User: The target is a DUF5659 domain-containing protein from the Bacteria candidate phyla, possibly just one domain of it: MQAENSDYDNGYFTSSELSLCAALITLGFPLYSLDKTNPQKAVFVFKYTPDLDKTIEEFWSKQLRIEPISFFEAQRFVKSRIYGG

The starting antibody Fv is: VH: EVQLQESGPSLVKPSQTLSLTCSVTGDSITHSQSSWIRKFPGNKLEYMGYILYDGSTYYHPSLKSRISITRDTSKNQYYLQLNSVTTEDTATYYCARNYGQYWGQGTSVTVSS VL: DIVLTQSPATLSVTPGDSVSLSCRASQSVDLNLHWYQQKSHESPRLLIKYAELRESGIPSRFSGSGSGTDFTLSINSVETEDFGMYFCQQDILDPTTFGGGTKLEIK

The two are predicted to dock like this:
């Protein structure tokens, strides 16, 4: 299930999982690009780091701690990039 | 509240090693990237390098032969060592964490004979 | 290396004016353009990340726009505490680089 919307590819991590992408953006992880070639599915491309991998594990294990207002603003940002223009 | 504080000498002689400490409170240094940035006279910023949670490092190519960034997780501190300094290394040195979300106050270092 | 060119170098304004600061990248950085403020005798402060996402605690008079190579920081109705240096920064490619800065000063 987790791999269906996320992938590791030669120094990058890609994901279309909105909440995960918002968490990574809240924490400042370098974003290589937003791939909207498929208009039905935006893909966020992050530069891989060991910190990113650790954060992803914490996110899915429900152990990640982030500031709630910052996370809310990041979710709005992610949604605007996916659904808006 | 996350706080960063640089400490170290304000004057270093040419050819010596500059050693700085960043002391971190309010969060573990293993939770995010820990970096060093310096600001030269004339307001030019240079990103020097970083250390990640697993201890891996990245260094600016122009500094790679003489820079070292290390840490002591038990003290929640990380360190900059810059070997063989010249007057061109005169700058204000900052520690910064979480991809620029937190910065120390900065410490002014002059390299002079 | 990615070169970030900021213009103008100095912007002289009266409090209450609205201004725009430019940052142009030598190659596309997609969304990876961040804005910092540095007041005299202070450390840099992150204002905007990913071109347009305002950092927590930053007043709404600050906004960012752009993507690719051309980016703008806008300050709507400059306040006296806004005077200082503004830097853009990219982190899409190592080495991470900063622009040369724009000084916002009182007219």
């Amino acid at each position: 299930m987790q791999a269906e919307n996320s992938d590791y590819d030669n120094g990058y991590f890609t994901s279309s999982e909105l909440s995960l992408c918002a968490a990574l953006i809240t924490l400042g992880f370098p974003l290589y690009s937003l791939d909207k070639t498929n208009p039905q599915k935006a893909v966020f491309v992050f530069k891989y780091t060991p910190d990113l991998d650790k954060t992803i594990e914490e996110f899915w294990s429900k152990q990640l701690r982030i500031e709630p207002i910052s996370f809310f603003e990041a979710q709005r940002f992610v949604k605007s990039r996916i659904y808006g223009g | 509240e996350v706080q960063l504080q640089e400490s170290g000498p304000s004057l270093v002689k040419p050819s010596q090693t500059l050693s700085l400490t960043c002391s971190v409170t309010g969060d573990s240094i293993t939770h995010s990237q820990s970096s060093w940035i310096r600001k030269f006279p004339g307001n030019k910023l240079e990103y020097m390098g970083y250390i990640l949670y697993d201890g891996s490092t990245y260094y600016h190519p122009s500094l790679k032969s003489r820079i070292s960034i290390t840490r002591d997780t038990s003290k929640n501190q990380y360190y900059l060592q810059l070997n063989s300094v010249t007057t061109e290394d005169t700058a204000t040195y900052y520690c910064a964490r979480n991809y620029g979300q937190y910065w120390g106050q900065g410490t002014s270092v002059t390299v002079s004979s | 290396d990615i070169v970030l060119t900021q213009s103008p170098a100095t912007l002289s304004v009266t409090p209450g004016d609205s201004v725009s600061l430019s940052c142009r990248a030598s190659q596309s950085v997609d969304l990876n353009l961040h804005w910092y403020q540095q007041k005299s005798h202070e450390s840099p402060r992150l204002l905007i990340k990913y071109a347009e996402l305002r950092e927590s605690g930053i007043p709404s008079r600050f906004s960012g726009s752009g993507s690719g190579t051309d980016f703008t920081l806008s300050i709507n109705s400059v306040e006296t505490e806004d005077f200082g240096m503004y830097f853009c920064q990219q982190d899409i490619l190592d080495p991470t680089t900063f622009g040369g800065g724009t000084k916002l000063e009182i007219k």

Where is the site?

Expert: It spans a helix and loop from Leu24 to Leu31, strand residues including Tyr32 and Lys47, and helical patches around Asp51 and Phe77. Target residues have no prefix, H: and L: mark the antibody's heavy and light chains, and numbering is sequential along each chain. All structures and outcomes here are model predictions, untested by any assay.

User: What do H:S56R and L:L53Q do together?

Expert: The mutant ranks far worse than the start, with no reliable pose. H:Ser56 only grazes Pro50, while L:Leu53 in CDR-L2 rests against Glu73, Ala74 and Phe77. Polar glutamine may suit that patch poorly, but the arginine could also be responsible.

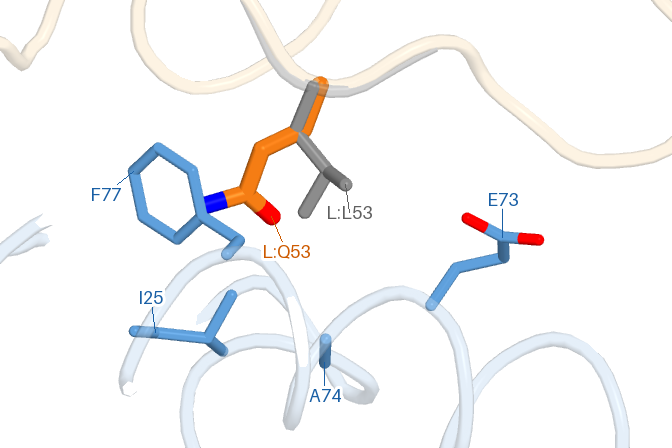
L:L53Q is overlaid on the earlier pose near Ile25, Glu73, Ala74 and Phe77, with the old side chain gray, the new orange and the target blue. In every panel, a dashed line is a polar contact in that particular model; the discussion ignores those that don't recur across predictions.

User: What about H:I29N with L:I92Y?

Expert: Predicted affinity decreases. Neither residue at H:29, in CDR-H1, holds a steady target contact. In CDR-L3, tyrosine keeps isoleucine's packing on Tyr32 but loses the backbone hydrogen bond to Lys47, and neighboring L:Asp91 leaves Pro30. The ring may be too bulky, though the substitutions are not separated.

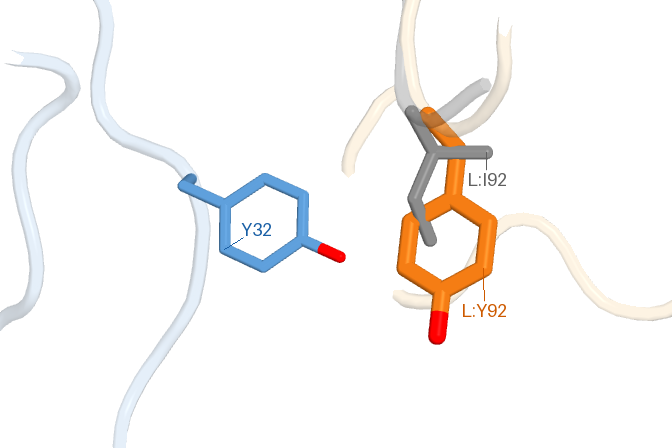
L:I92Y is shown beside Tyr32, with the old binder overlaid on the new pose.

User: And H:Q33T?

Expert: That is a large predicted loss. Threonine keeps this CDR-H1 position's backbone hydrogen bond to Asp51 and adds another through its side chain. However, H:Leu52 loses Thr49 and L:Asp91 loses Lys47, so the local gain may cost the wider fit.

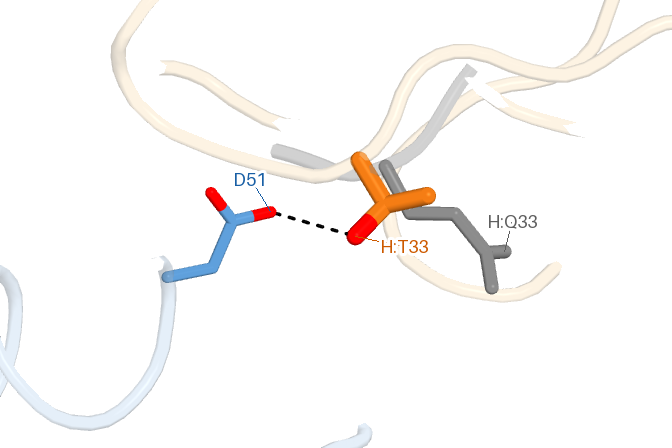
H:Q33T is shown with Asp51.

User: How does H:Y99V fare?

Expert: It is predicted to bind much more weakly. The CDR-H3 tyrosine lies across Gly28, Phe29 and Pro30, whereas valine makes no lasting contact, presumably for lack of reach. The pose shifts, bringing H:Asp27 near the like-charged Asp51.

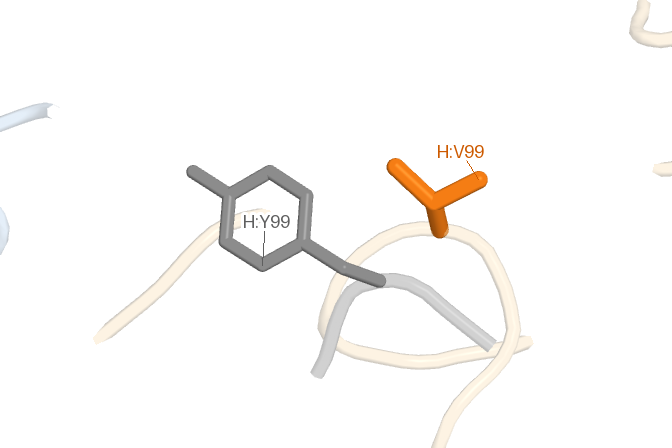
H:Y99V is shown with the old binder overlaid on the new pose and no target residue close enough to draw.

User: What happens with H:D54L?

Expert: It ranks far worse. H:Asp54 in CDR-H2 sits against Pro50, and with leucine the complex has no dependable pose. Leucine might seem a natural partner for proline, so that contact does not explain the result.

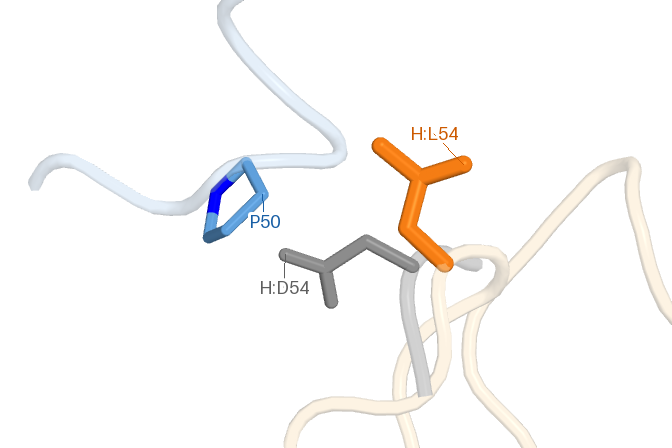
H:D54L is overlaid on the earlier pose beside Pro50.

User: How about L:N32I with L:D94L?

Expert: The pair is expected to hurt. L:Asn32 in CDR-L1 packs against Leu31 and hydrogen-bonds to its backbone. Isoleucine's side chain cannot make that bond and meets Tyr32 instead. In CDR-L3, leucine loses L:Asp94's faint contact with Lys47. The pose shifts, and either lost polar group could matter.

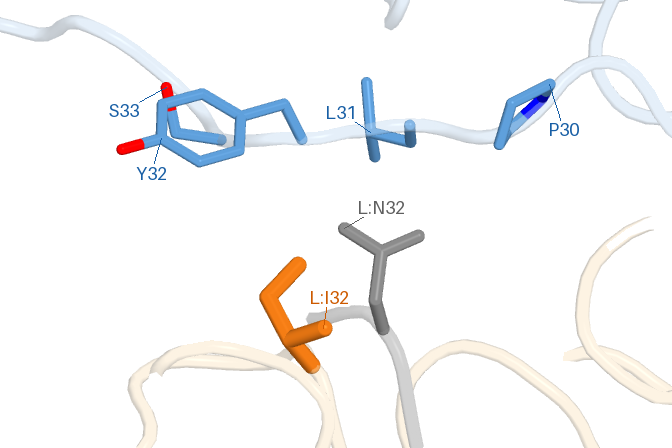
L:N32I is shown among Pro30, Leu31, Tyr32 and Ser33.

User: And L:D91N?

Expert: Predicted affinity increases, and this mutant replaces the start as the working design. Asparagine keeps the CDR-L3 contact with Pro30, although the backbone hydrogen bond to Lys47 disappears. A neutral amide may be easier than a charge to bury beside proline.

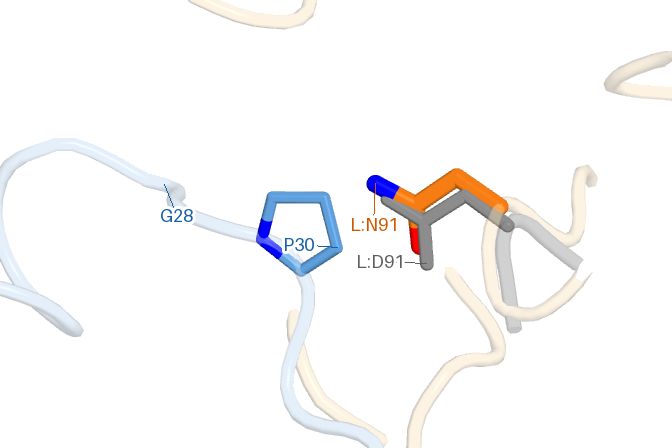
L:D91N is shown near Gly28 and Pro30.

User: What comes of H:D54Y with L:D30Y?

Expert: Together they give a large predicted loss against the working design. H:Tyr54 contacts Lys54 in place of Pro50. In CDR-L1, L:Asp30 brushes Tyr32, Ser33 and Leu34, while its replacement settles against Tyr32. H:Tyr99 also loses Pro30, so the added bulk may disturb the fit, though neither ring can be singled out.

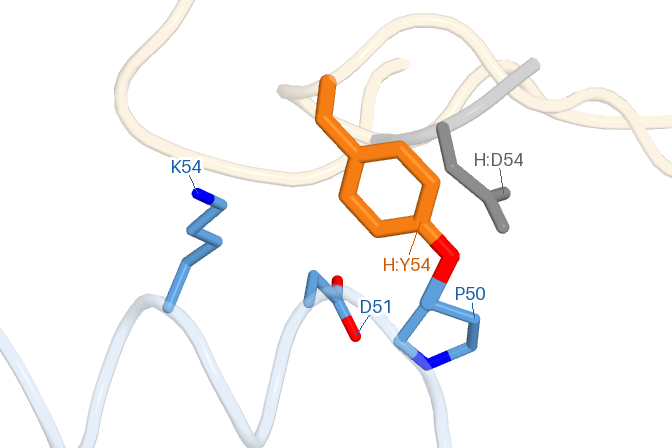
H:D54Y is shown with Pro50, Asp51 and Lys54.

User: What does L:Y50D do?

Expert: Predicted affinity decreases sharply. This CDR-L2 tyrosine nestles among Ile25, Gly28, Leu31 and Phe77 and hydrogen-bonds to the backbone of Gly28 and Phe29. Aspartate retains only Leu31. A short, charged side chain probably cannot fill this largely nonpolar pocket.

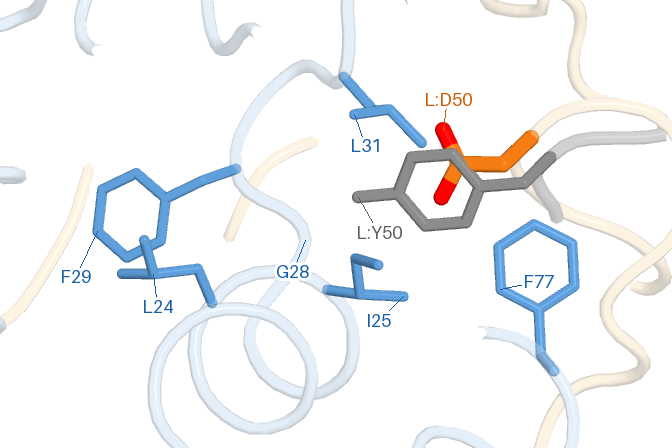
L:Y50D is shown among Leu24, Ile25, Gly28, Phe29, Leu31 and Phe77.

User: And H:Y53K with L:E52D?

Expert: The mutant ranks far worse. In CDR-H2, lysine gains a hydrogen bond to Thr55 and a salt bridge to Glu58, but gives up tyrosine's packing on Lys54. In CDR-L2, the shorter aspartate keeps the Arg81 salt bridge but loses Phe77. Lost packing at either position may outweigh the new polar contacts.

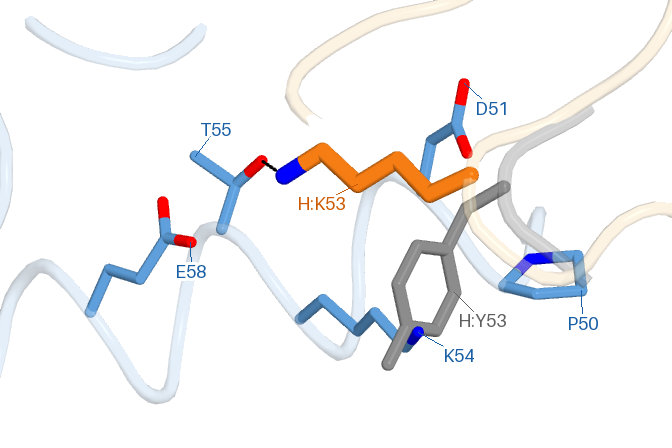
H:Y53K is shown with Pro50, Asp51, Lys54, Thr55 and Glu58.

User: What about H:L52T?

Expert: It ranks about the same, and the working design keeps leucine. This CDR-H2 residue contacts Thr49 and Asp51, and threonine contacts Pro50 and Asp51, apparently an even trade.

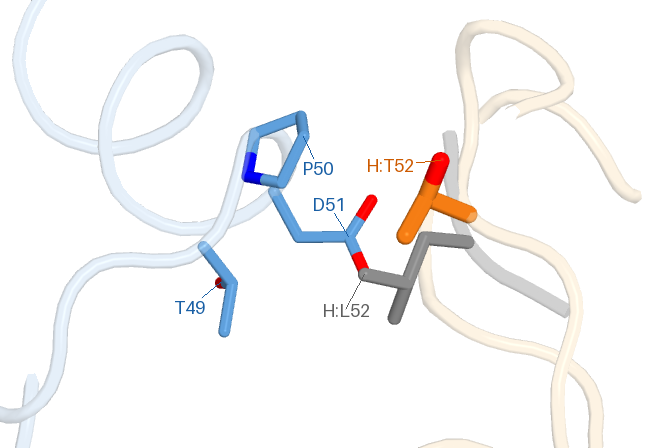
H:L52T is shown beside Thr49, Pro50 and Asp51.

User: How do L:L31E and L:K49T fare together?

Expert: They are expected to hurt badly, and no trustworthy pose emerges. L:Leu31 in CDR-L1 leans on Arg81, and the framework residue L:Lys49 hydrogen-bonds to the Thr26 backbone. Glutamate could in principle pair with Arg81, while threonine is probably too short to reach Thr26, but their effects cannot be separated.

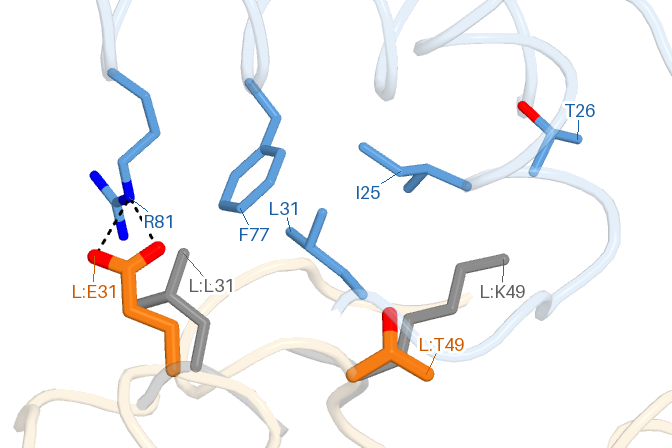
L:L31E and L:K49T are shown with Ile25, Thr26, Leu31, Phe77 and Arg81.

User: And L:D30I?

Expert: It ranks far worse, with its placement on the target uncertain. The aspartate's light contacts with Tyr32, Ser33 and Leu34 hardly explain so large an effect. Perhaps this CDR-L1 position needs a small polar residue.

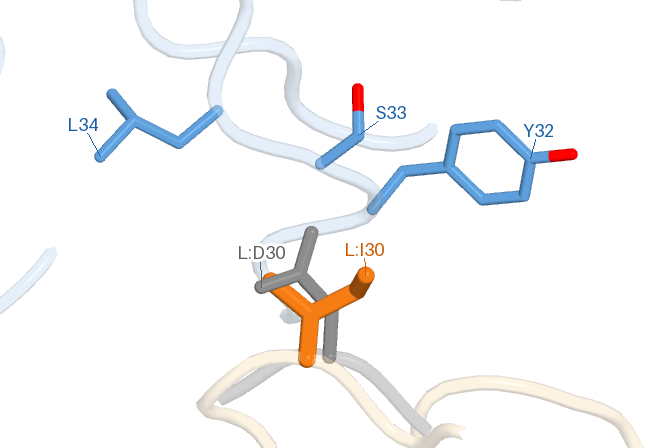
L:D30I is shown beside Tyr32, Ser33 and Leu34.

User: What does H:N98Q do?

Expert: It brings a predicted gain and joins L:D91N in the working design. Asparagine in CDR-H3 scarcely reaches Leu27, whereas glutamine packs against it. The extra methylene plausibly closes the gap while keeping the amide.

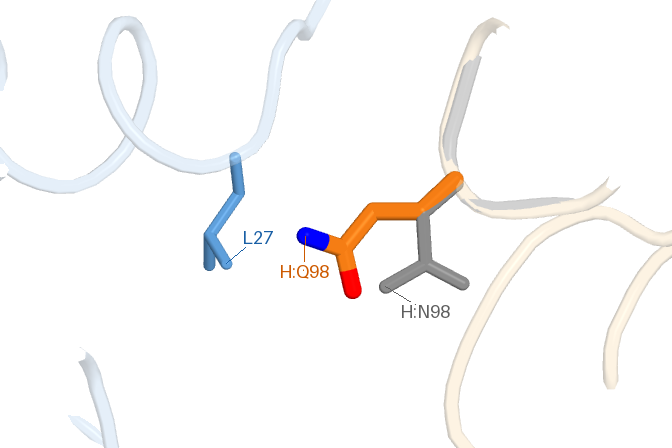
H:N98Q is shown with Leu27.

User: How about H:D54S?

Expert: The mutant is predicted to bind more weakly. Serine still touches Pro50, and H:Tyr53 even gains a hydrogen bond to that residue's backbone, so the contacts leave the loss unexplained. With leucine also ranking worse, aspartate's charge or its influence on loop shape may matter more than size.

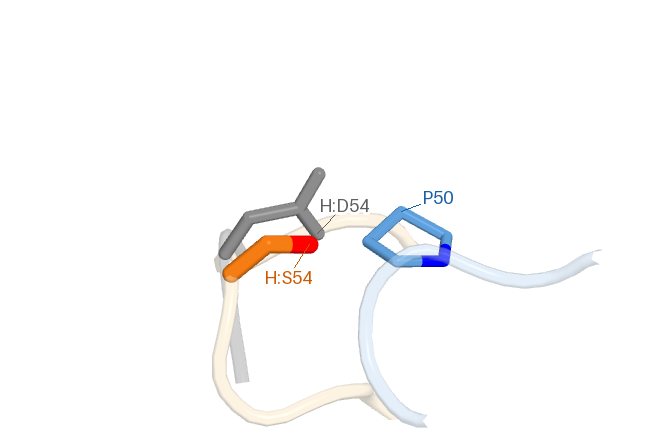
H:D54S is shown beside Pro50.

User: And H:Q101N?

Expert: Predicted affinity decreases. H:Gln101 in CDR-H3 hydrogen-bonds to the Thr26 backbone, while asparagine only skims Thr26 and Leu27. The shorter side chain seems to leave the amide out of range.

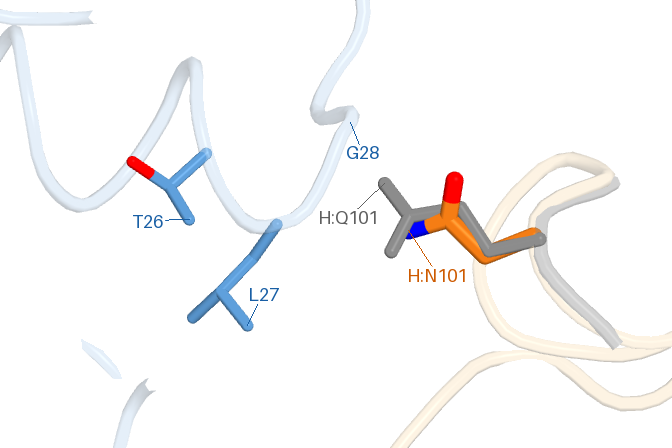
H:Q101N is shown near Thr26, Leu27 and Gly28.

User: What happens with H:I29N and L:I92V?

Expert: The mutant is predicted to bind more tightly and becomes the working design. H:29 again has no steady target contact. Valine keeps isoleucine's Tyr32 contact and adds Pro30. H:His31 gains Lys54 and H:Tyr99 bonds to Asp51, as H:Gln33 and H:Tyr53 lose their backbone bonds to Asp51. Since H:I29N with L:I92Y ranks worse, a compact residue at L:92 may be the difference, but the backgrounds differ and neither substitution is tested alone.

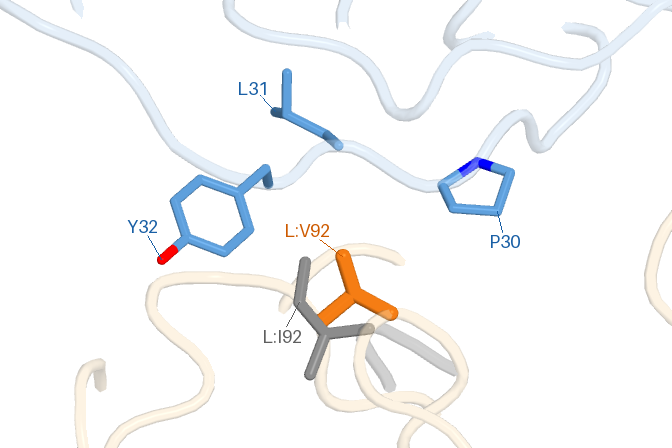
L:I92V is shown with Pro30, Leu31 and Tyr32.

User: Which design ranks best overall?

Expert: This one, carrying H:I29N, H:N98Q, L:D91N and L:I92V. It ranks far better than the start, and its interface is predicted with confidence: VH: EVQLQESGPSLVKPSQTLSLTCSVTGDSNTHSQSSWIRKFPGNKLEYMGYILYDGSTYYHPSLKSRISITRDTSKNQYYLQLNSVTTEDTATYYCARQYGQYWGQGTSVTVSS VL: DIVLTQSPATLSVTPGDSVSLSCRASQSVDLNLHWYQQKSHESPRLLIKYAELRESGIPSRFSGSGSGTDFTLSINSVETEDFGMYFCQQNVLDPTTFGGGTKLEIK

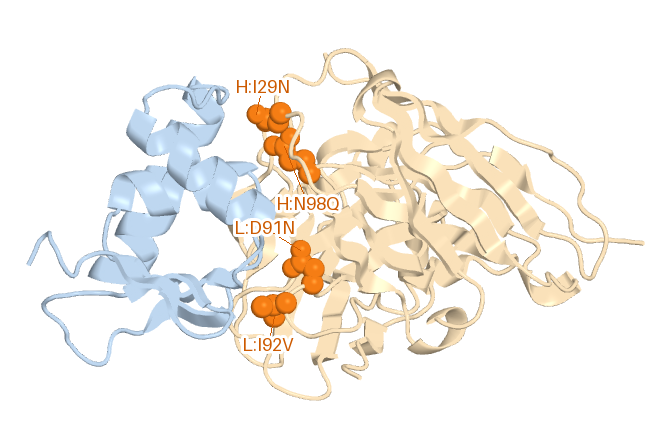
The whole final complex is shown with the target pale blue, the binder pale orange and the side chains that differ from the start as orange spheres.

User: What does this target want from a binder?

Expert: The predictions favor tyrosines at L:50 and H:99, covering the Gly28 to Leu31 loop and the pocket beside Ile25 and Phe77. They also favor glutamine at H:101 to reach the Thr26 backbone, glutamine at H:33, and aspartates at H:54 and L:30. Gln at H:98 and Asn at L:91 are preferred too, although neither keeps a steady target contact in the final model. H:52 accepts leucine or threonine.

Support is less direct where substitutions come in pairs. There the predictions lean toward compact valine at L:92 against Pro30 and Tyr32, tyrosine at H:53 against Lys54, and leucine at L:53 and glutamate at L:52 against Phe77. They also lean toward leucine at L:31 beside Arg81, with L:Asn32 and L:Lys49 bonding to target backbone, and L:Asp94 pairing with Lys47.

They disfavor shrinking the central tyrosines, shortening side chains that reach the backbone, and making H:54 or L:30 hydrophobic. An added hydrogen bond or salt bridge is not expected to be enough when the surrounding packing suffers.